# Nanobody substitutions against an ArsR-type protein

The target was an HTH arsR-type domain-containing protein from Acetobacteraceae.

Target sequence: MSTLTPESARTLSEFLKVYTQPQRLLILDTLLRGERAVSDIESQTGVTQPTLSQQLATLRRAGVIVARRKSRAIFYALASDAETRRVRLLLGVANDASLPADAGSPYLCTASSPRRESGASFARVHPLL

Starting nanobody, numbered sequentially rather than by an antibody scheme: QVQLQESGGGLEQPGGSLRLSCATSGVTSNINVIGWYRQAPGKQRELVATFYFRFGPLYADFVEGRFTISRDNAKNTVYLQMNGLRPEDTAVYYCHALADDEDDPITEHYWGQGTQVTVSS

Predicted starting complex, target first:
Amino acid sequence: MSTLTPESARTLSEFLKVYTQPQRLLILDTLLRGERAVSDIESQTGVTQPTLSQQLATLRRAGVIVARRKSRAIFYALASDAETRRVRLLLGVANDASLPADAGSPYLCTASSPRRESGASFARVHPLL
Amino acid sequence: QVQLQESGGGLEQPGGSLRLSCATSGVTSNINVIGWYRQAPGKQRELVATFYFRFGPLYADFVEGRFTISRDNAKNTVYLQMNGLRPEDTAVYYCHALADDEDDPITEHYWGQGTQVTVSS
């Protein structure tokens, strides 16, 4: 996107704060694995009432999660594929915190696939798409 | 219940501009988010931009700074200003709202009828 401005940085910061409260991170991690009833969220996260309801309402009103009635229970899910991707990225940062970016490891993670790097000695050997 | 009405679509040349509107009416719920989506023929509907009423706008990567969402609270309308239009922006554009009541946690989903945007190739 465009370079961040002070205003867009503030907007992004306020947006990220919705996700990054510890109890909300726990709730969001549970929802990455699929739609969950309130009781399942409580048992898997350890966040108890009334705090759980408050955190769920905050996330719902921010548009991060949605609720629907199924049978006799209320189920929560991430609001969209975009929200799911965002939550996965945010949680992945924490999981990679101990991994140094030594010596260009990011360059080796299938980023460039051989489709366009054909110029080396093996370029003539794969007449690829 | 909420009703959404899009307008502002039309035919434009590459590099041109259009401003789409999403007017909301019949509001008995709190609208939390309005998203703009688009669907080209034979393609799946894809998110263009999301306006979070609490936090402001976020955009899909392909927008590349060309589109801007704004809101006019007095008219209950959210706009999508589309600049630098390209042929690949040709699609039906829909607005979508997520809403709820203060007393009922169930999320309500509303879609508009769509407005056609066509950019000549």

All structures and binding outcomes here were computed, not measured.

## 1. N32S and P105V

N32S and P105V were examined together. Predicted binding was greatly diminished, and the starting design remained the reference. In the binder, CDR1 Asn32 had rested against target Arg61, and the backbone of CDR3 Pro105 had hydrogen-bonded to target Arg60. The variant could not be placed reliably. Serine's shorter reach or the loss of proline's rigidity may have contributed.

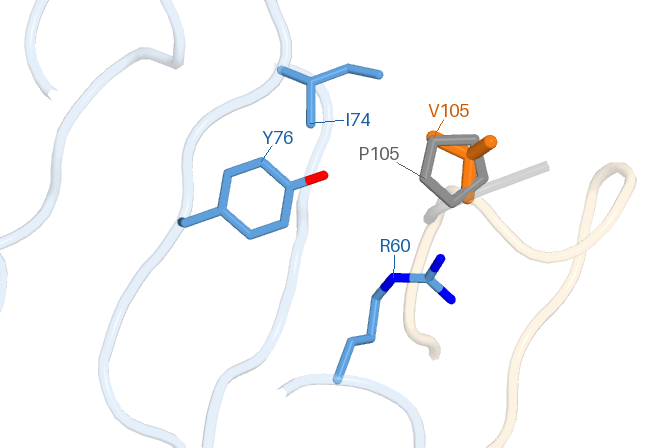
P105V, with the old side chain in gray, the new one in orange, and target Arg60, Ile74 and Tyr76 in blue. These views use one predicted model apiece and draw its polar contacts as dashes; the text counts only contacts that most of the models share.

## 2. Y52G and L98F

Y52G and L98F yielded a looser predicted binder. The binder's CDR2 Tyr52 had lain against target Phe15 and Ala62 and hydrogen-bonded to Glu83, while its CDR3 Leu98 had touched target Val66. No dependable pose emerged. Glycine removed both ring and hydroxyl, and phenylalanine may have been too bulky beside the target strand.

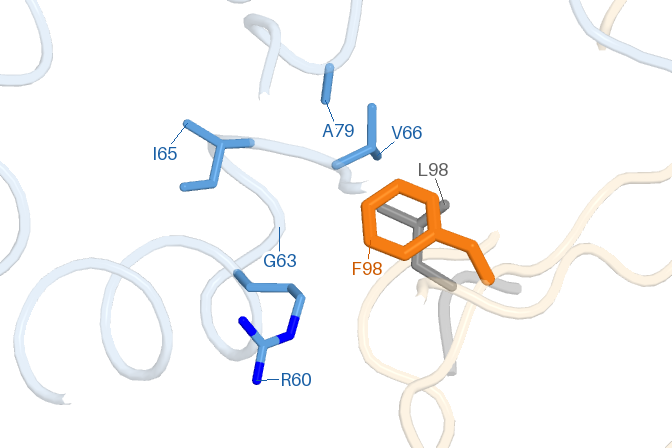
L98F beside target Gly63, Ile65 and Val66.

## 3. F55Y and T107I

Against the reference, F55Y and T107I were predicted to leave a much poorer binder. Binder Phe55, in CDR2, had covered target Glu14, Phe15, Val18 and Ala62. Binder Thr107, in CDR3, had touched target Val66 and bonded to the Ala67 backbone through both backbone and side chain. The new placement was uncertain, but isoleucine lacked the bonding hydroxyl, and tyrosine may have brought an unsuitable one to a largely nonpolar patch.

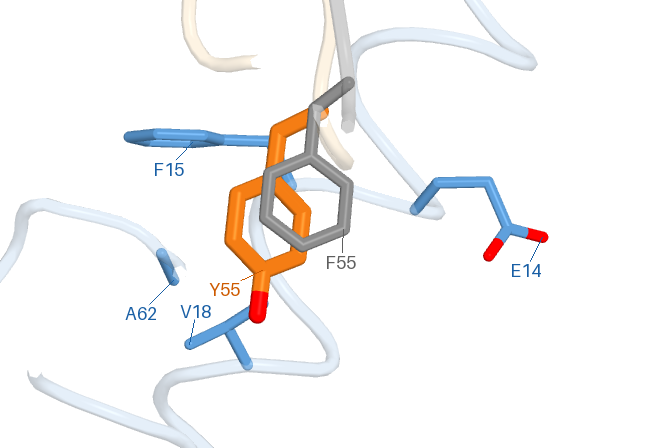
F55Y laid onto the reference pose, with target Glu14, Phe15, Val18 and Ala62.

## 4. Y52L, P105L and T107V

Y52L, P105L and T107V were evaluated. This design was predicted to bind far more weakly than the reference, and its position on the target was unresolved. The binder lost the hydroxyls through which Tyr52 and Thr107 had reached target Glu83 and Ala67, respectively. Valine kept threonine's shape, so lost polarity was a plausible cause, though the three substitutions could not be separated.

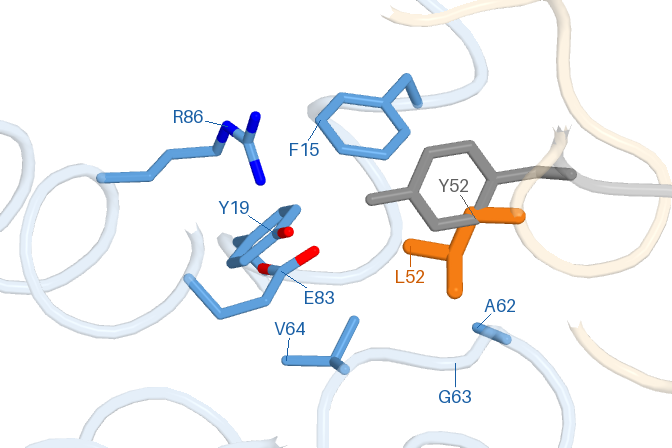
Y52L laid onto the reference pose, with target Phe15, Ala62, Glu83 and Arg86.

## 5. G56R, L58F and E102Y

Here G56R, L58F and E102Y were examined, and modelled binding was diminished. In the binder's CDR2, Gly56 had made no lasting contact and Leu58 had leaned on target Phe15. Its CDR3 Glu102 had only grazed target Arg61. Without a trustworthy new pose, these contacts did not explain the decline.

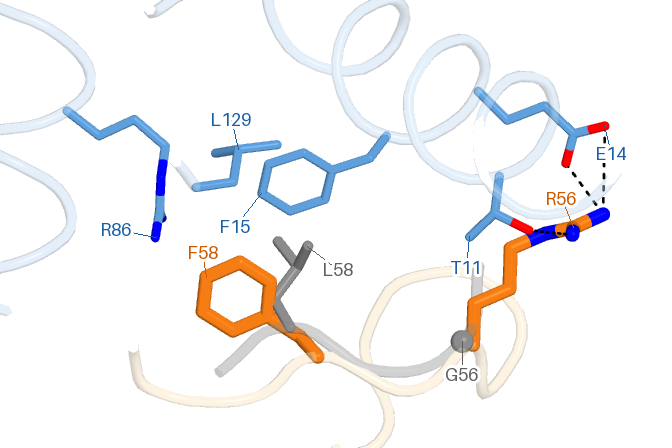
L58F and G56R near target Thr11, Glu14, Phe15 and Arg86.

## 6. P105I, I106L and T107S

P105I, I106L and T107S, applied to CDR3, yielded a much tighter predicted binder, which became the reference. Binder Ile105 kept the backbone bond to target Arg60. Binder Leu106 retained packing against target Arg68, Arg69 and Ile74 and added Ala67. Binder Ser107, still bearing a hydroxyl, preserved threonine's contacts with target Val66 and Ala67.

The nanobody also shifted. Its Asp104 gained a salt bridge and a backbone hydrogen bond with target Arg60, its Asn32 bonded to that arginine's backbone, and its His109 stopped packing against target Val66. The gain may have come from reseating the whole loop, and no single substitution could be credited.

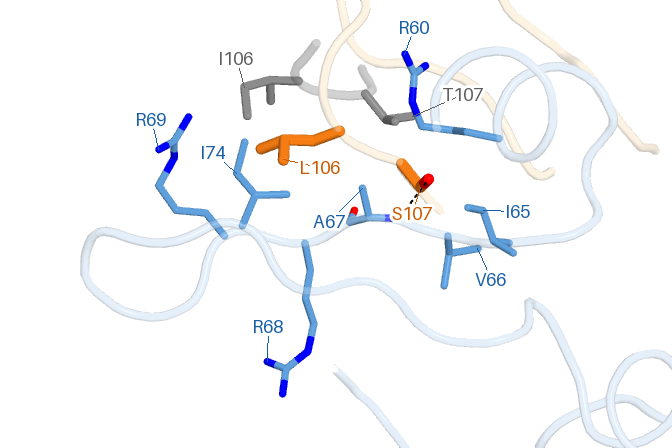
I106L and T107S with target Arg60, Val66, Ala67, Arg68, Arg69 and Ile74.

## 7. V33L and Y52F

Against the new reference, V33L and Y52F were predicted to leave a far poorer binder. Binder Val33, in CDR1, had only brushed target Ala62 and Gly63, whereas binder Tyr52 had both touched and hydrogen-bonded to target Glu83. No reliable complex was obtained. Phenylalanine kept the ring but could not make that bond, suggesting a role for the hydroxyl, although crowding by leucine was also possible.

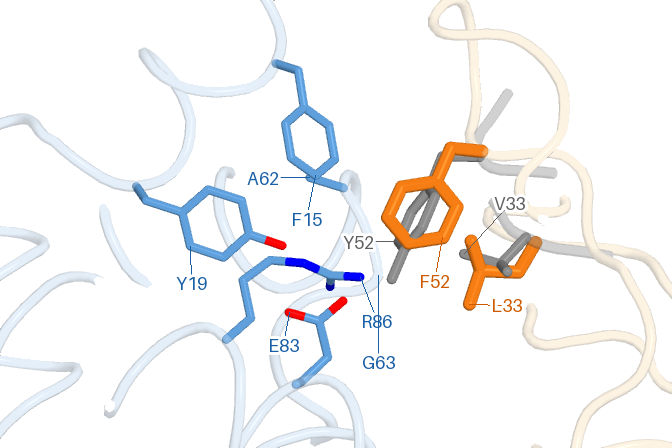
Y52F and V33L near target Phe15, Ala62, Gly63 and Glu83.

## 8. I105V, S107A and H109K

I105V, S107A and H109K were evaluated in CDR3. Computed binding was far weaker than the reference's. In a shifted pose, binder Ala107 kept its backbone pairing with target Ala67, but lost the side-chain bond and lay against Arg60 instead of Val66. Binder Val105 added packing against target Ile74, binder Lys109 reached target Val66 and Ala79, and binder Val33 settled on target Gly63. These additions apparently could not offset the missing hydroxyl or the altered seating.

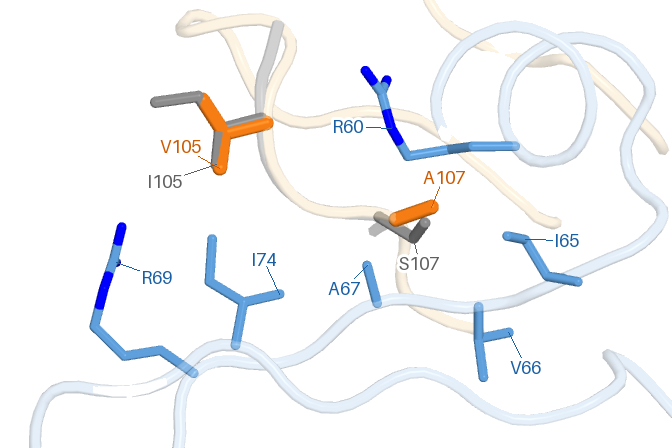
S107A and I105V with target Arg60, Val66, Ala67 and Ile74.

## 9. N32K and L98E

N32K and L98E were examined, and predicted binding was sharply diminished. Binder Asn32 had bonded to the backbone of target Arg60 and touched Arg61, while binder Leu98 had covered target Val66. The variant had no convincing placement. Lysine may have been repelled by the arginines, and glutamate would probably have been costly to bury against valine.

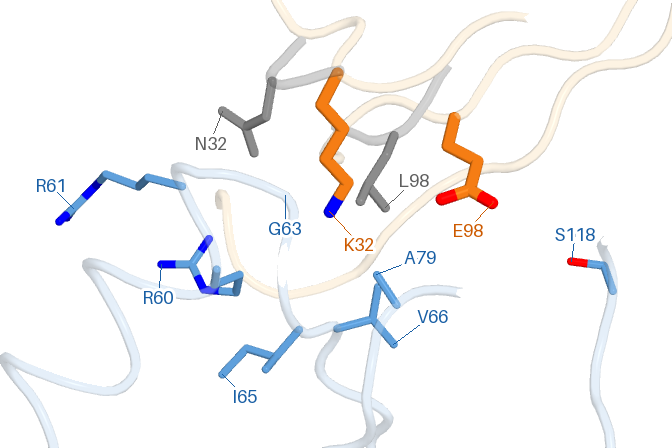
N32K and L98E near target Arg60, Arg61 and Val66.

## 10. N32K, L58F and D104G

N32K, L58F and D104G yielded a much looser binder in the prediction. Binder Lys32 kept asparagine's contacts but set a positive charge close to target Arg60. Binder Gly104 retained its backbone bond while losing aspartate's salt bridges to target Arg60 and Arg61. The pose moved, and binder Ile105 lost its bond to target Arg60.

Elsewhere, binder Phe58 met target Phe15, Ala123 and Val125, and binder Tyr52 regained target Phe15. The poorer charge match seemed to outweigh this extra packing.

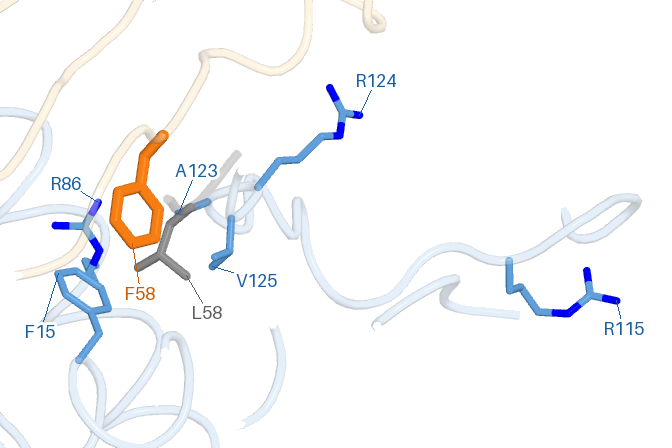
L58F with target Phe15, Arg86, Ala123 and Val125.

## 11. L106A and H109N

Relative to the reference, L106A and H109N were predicted to leave a poorer binder. Binder Leu106 had spanned target Ala67, Arg68, Arg69 and Ile74, but alanine only skimmed Ala67 and Arg69. Binder Asn109 lost histidine's faint contact with target Val66. As the nanobody shifted, its Asp101 and Asp103 formed salt bridges with target Arg69 and its Val33 met target Gly63, perhaps cushioning the loss of leucine's bulk.

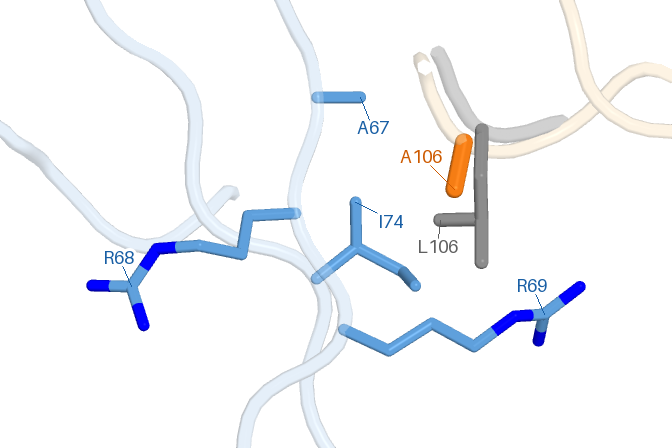
L106A beside target Ala67, Arg68, Arg69 and Ile74.

## 12. D100R and D104I

D100R and D104I were evaluated. The design was expected to bind far more weakly than the reference. Both CDR3 aspartates had formed salt bridges with target Arg60, and binder Asp104 had also paired with target Arg61. Although the new geometry was uncertain, reversing one charge and removing the other probably undermined the loop's attraction to this basic patch.

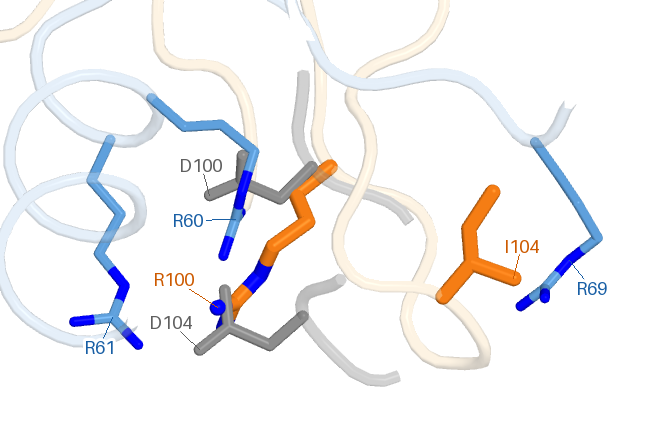
D104I and D100R laid onto the reference pose, with target Arg60, Arg61 and Arg69.

## 13. N32R and D104G

Here N32R and D104G were examined. Modelled binding was greatly diminished, with no credible pose. As in design 10, a positive side chain replaced the binder's neutral Asn32 beside target Arg60 and Arg61, while the aspartate that had paired with both was removed. The same charge mismatch was a likely cause.

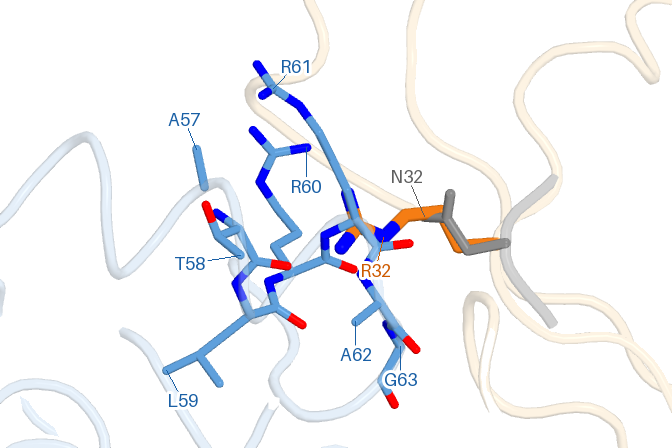
N32R laid onto the reference pose, with target Arg60, Arg61 and their neighbours.

## 14. F53I and L58F

F53I and L58F, applied to CDR2, yielded a tighter predicted binder, and both were carried into the new reference. Binder position 53 made no persistent contact before or after. Binder Leu58 had only grazed target Arg86, but the larger Phe58 reached target Phe15, as did binder Tyr52 in the shifted pose. Aromatic packing was a plausible source of the gain, though F53I may have acted indirectly. L58F had also appeared in designs 5 and 10, so it did not guarantee improvement.

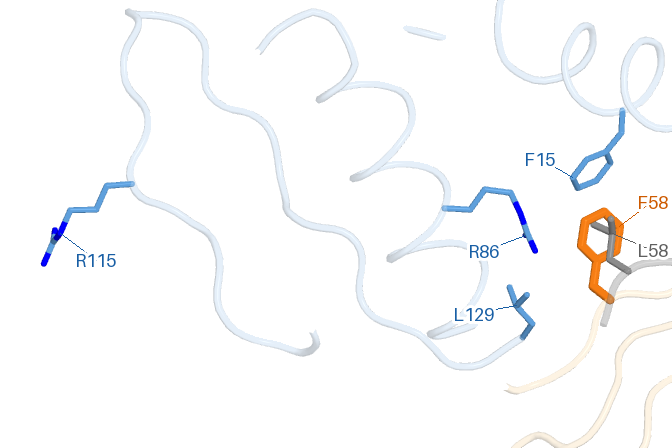
L58F with target Phe15, Arg86, Arg115 and Leu129.

## 15. V33A and S107R

Against this reference, V33A and S107R were predicted to leave a much poorer binder. Binder Val33 had made only marginal contact with target Gly63, whereas binder Ser107 had sat against target Val66 and bonded to Ala67. The variant could not be positioned with confidence. Arginine may have been too long to fit where the two backbones met.

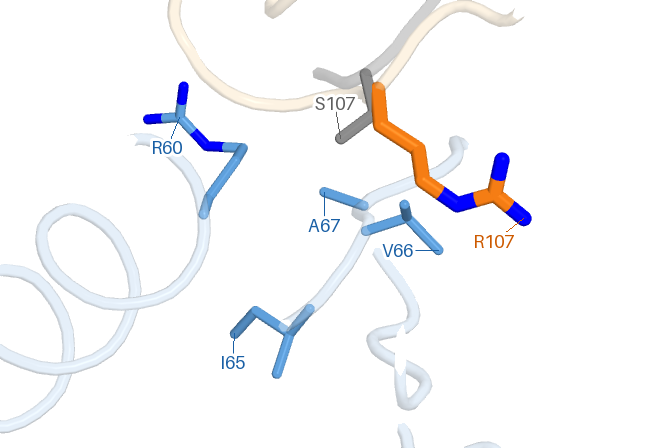
S107R laid onto the reference pose, with target Arg60, Ile65, Val66 and Ala67.

## 16. F55H and I105M

F55H and I105M were evaluated. Predicted binding was weaker than the reference's. Binder His55 kept contact with target Phe15 and Val18, exchanging Glu14 for Ala62. Binder Met105 lost the backbone bond to target Arg60 and made only glancing contacts. Binder Arg54 newly touched target Arg61 and bonded to its backbone, but this apparently did not compensate for the lost bond or the more polar ring.

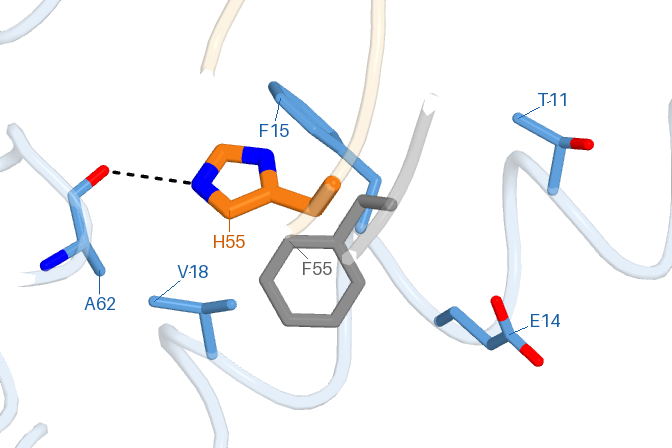
F55H with target Glu14, Phe15, Val18 and Ala62.

## 17. Y52M and I105Y

Y52M and I105Y were examined, and computed binding was greatly diminished. Binder Met52 still lay against target Phe15 but lost tyrosine's hydrogen bonds to target Glu83 and Arg86. Binder Tyr105 kept the backbone bond to target Arg60 and added packing against Ile74. The missing polar contacts at position 52 were the likelier cause, consistent with designs 2, 4 and 7.

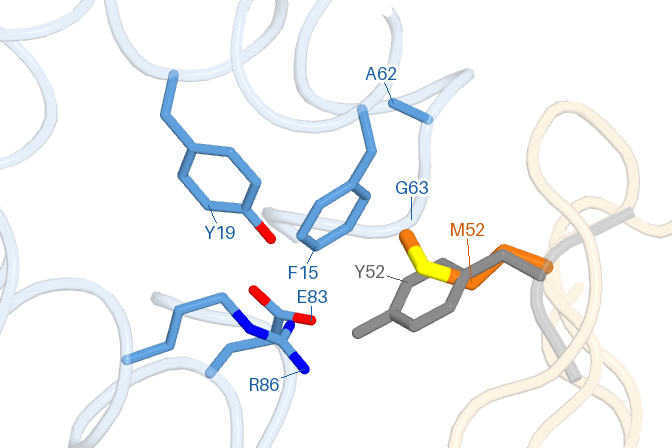
Y52M with target Phe15, Tyr19, Glu83 and Arg86.

## The resulting nanobody

Design 14 was the best overall and was predicted to bind far better than the start. It carried F53I, L58F, P105I, I106L and T107S.

Final sequence: QVQLQESGGGLEQPGGSLRLSCATSGVTSNINVIGWYRQAPGKQRELVATFYIRFGPFYADFVEGRFTISRDNAKNTVYLQMNGLRPEDTAVYYCHALADDEDDILSEHYWGQGTQVTVSS

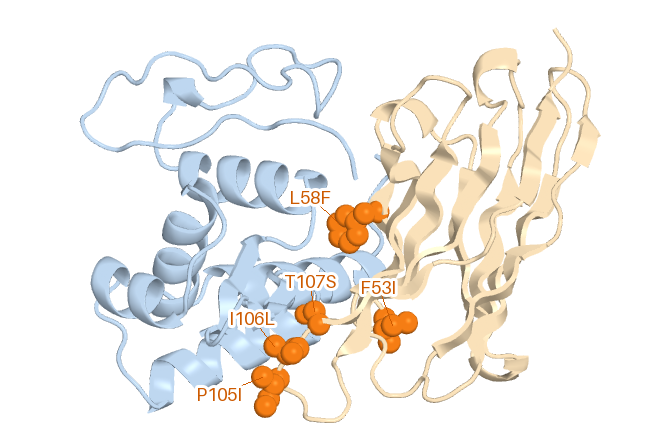
The whole final complex, with the target in pale blue, the binder in pale orange and the side chains that differ from the start as orange spheres.

## What the predictions favored

Substitutions were always tested in groups, so these preferences were inferences.

At target Arg60 and Arg61, the predictions favored acidic binder side chains, Asp100 and Asp104, supported by neutral, polar Asn32 and by backbone hydrogen bonds from positions 104 and 105. Isoleucine occupied 105 in the best design, but its contacts did not explain a side-chain preference.

Along the target strand from Val66 to Arg69, they favored aliphatic bulk from binder Leu98 and Leu106, with a small hydroxyl-bearing residue at 107. Both serine and threonine there bonded to the backbone of target Ala67.

Around target Phe15, they favored an aromatic cluster of binder Tyr52, Phe55 and Phe58, with the tyrosine hydroxyl reaching target Glu83 and Arg86.

The binder changes to avoid, by these predictions, were positive charge at 32 or 100, loss of Asp104, an acid at 98, replacement of Tyr52, a more polar ring at 55, truncation of Leu106, and a bulky or nonpolar residue at 107. Extra packing elsewhere did not rescue designs that gave up the polar contacts of the binder's Tyr52, Asp104 or Ser107.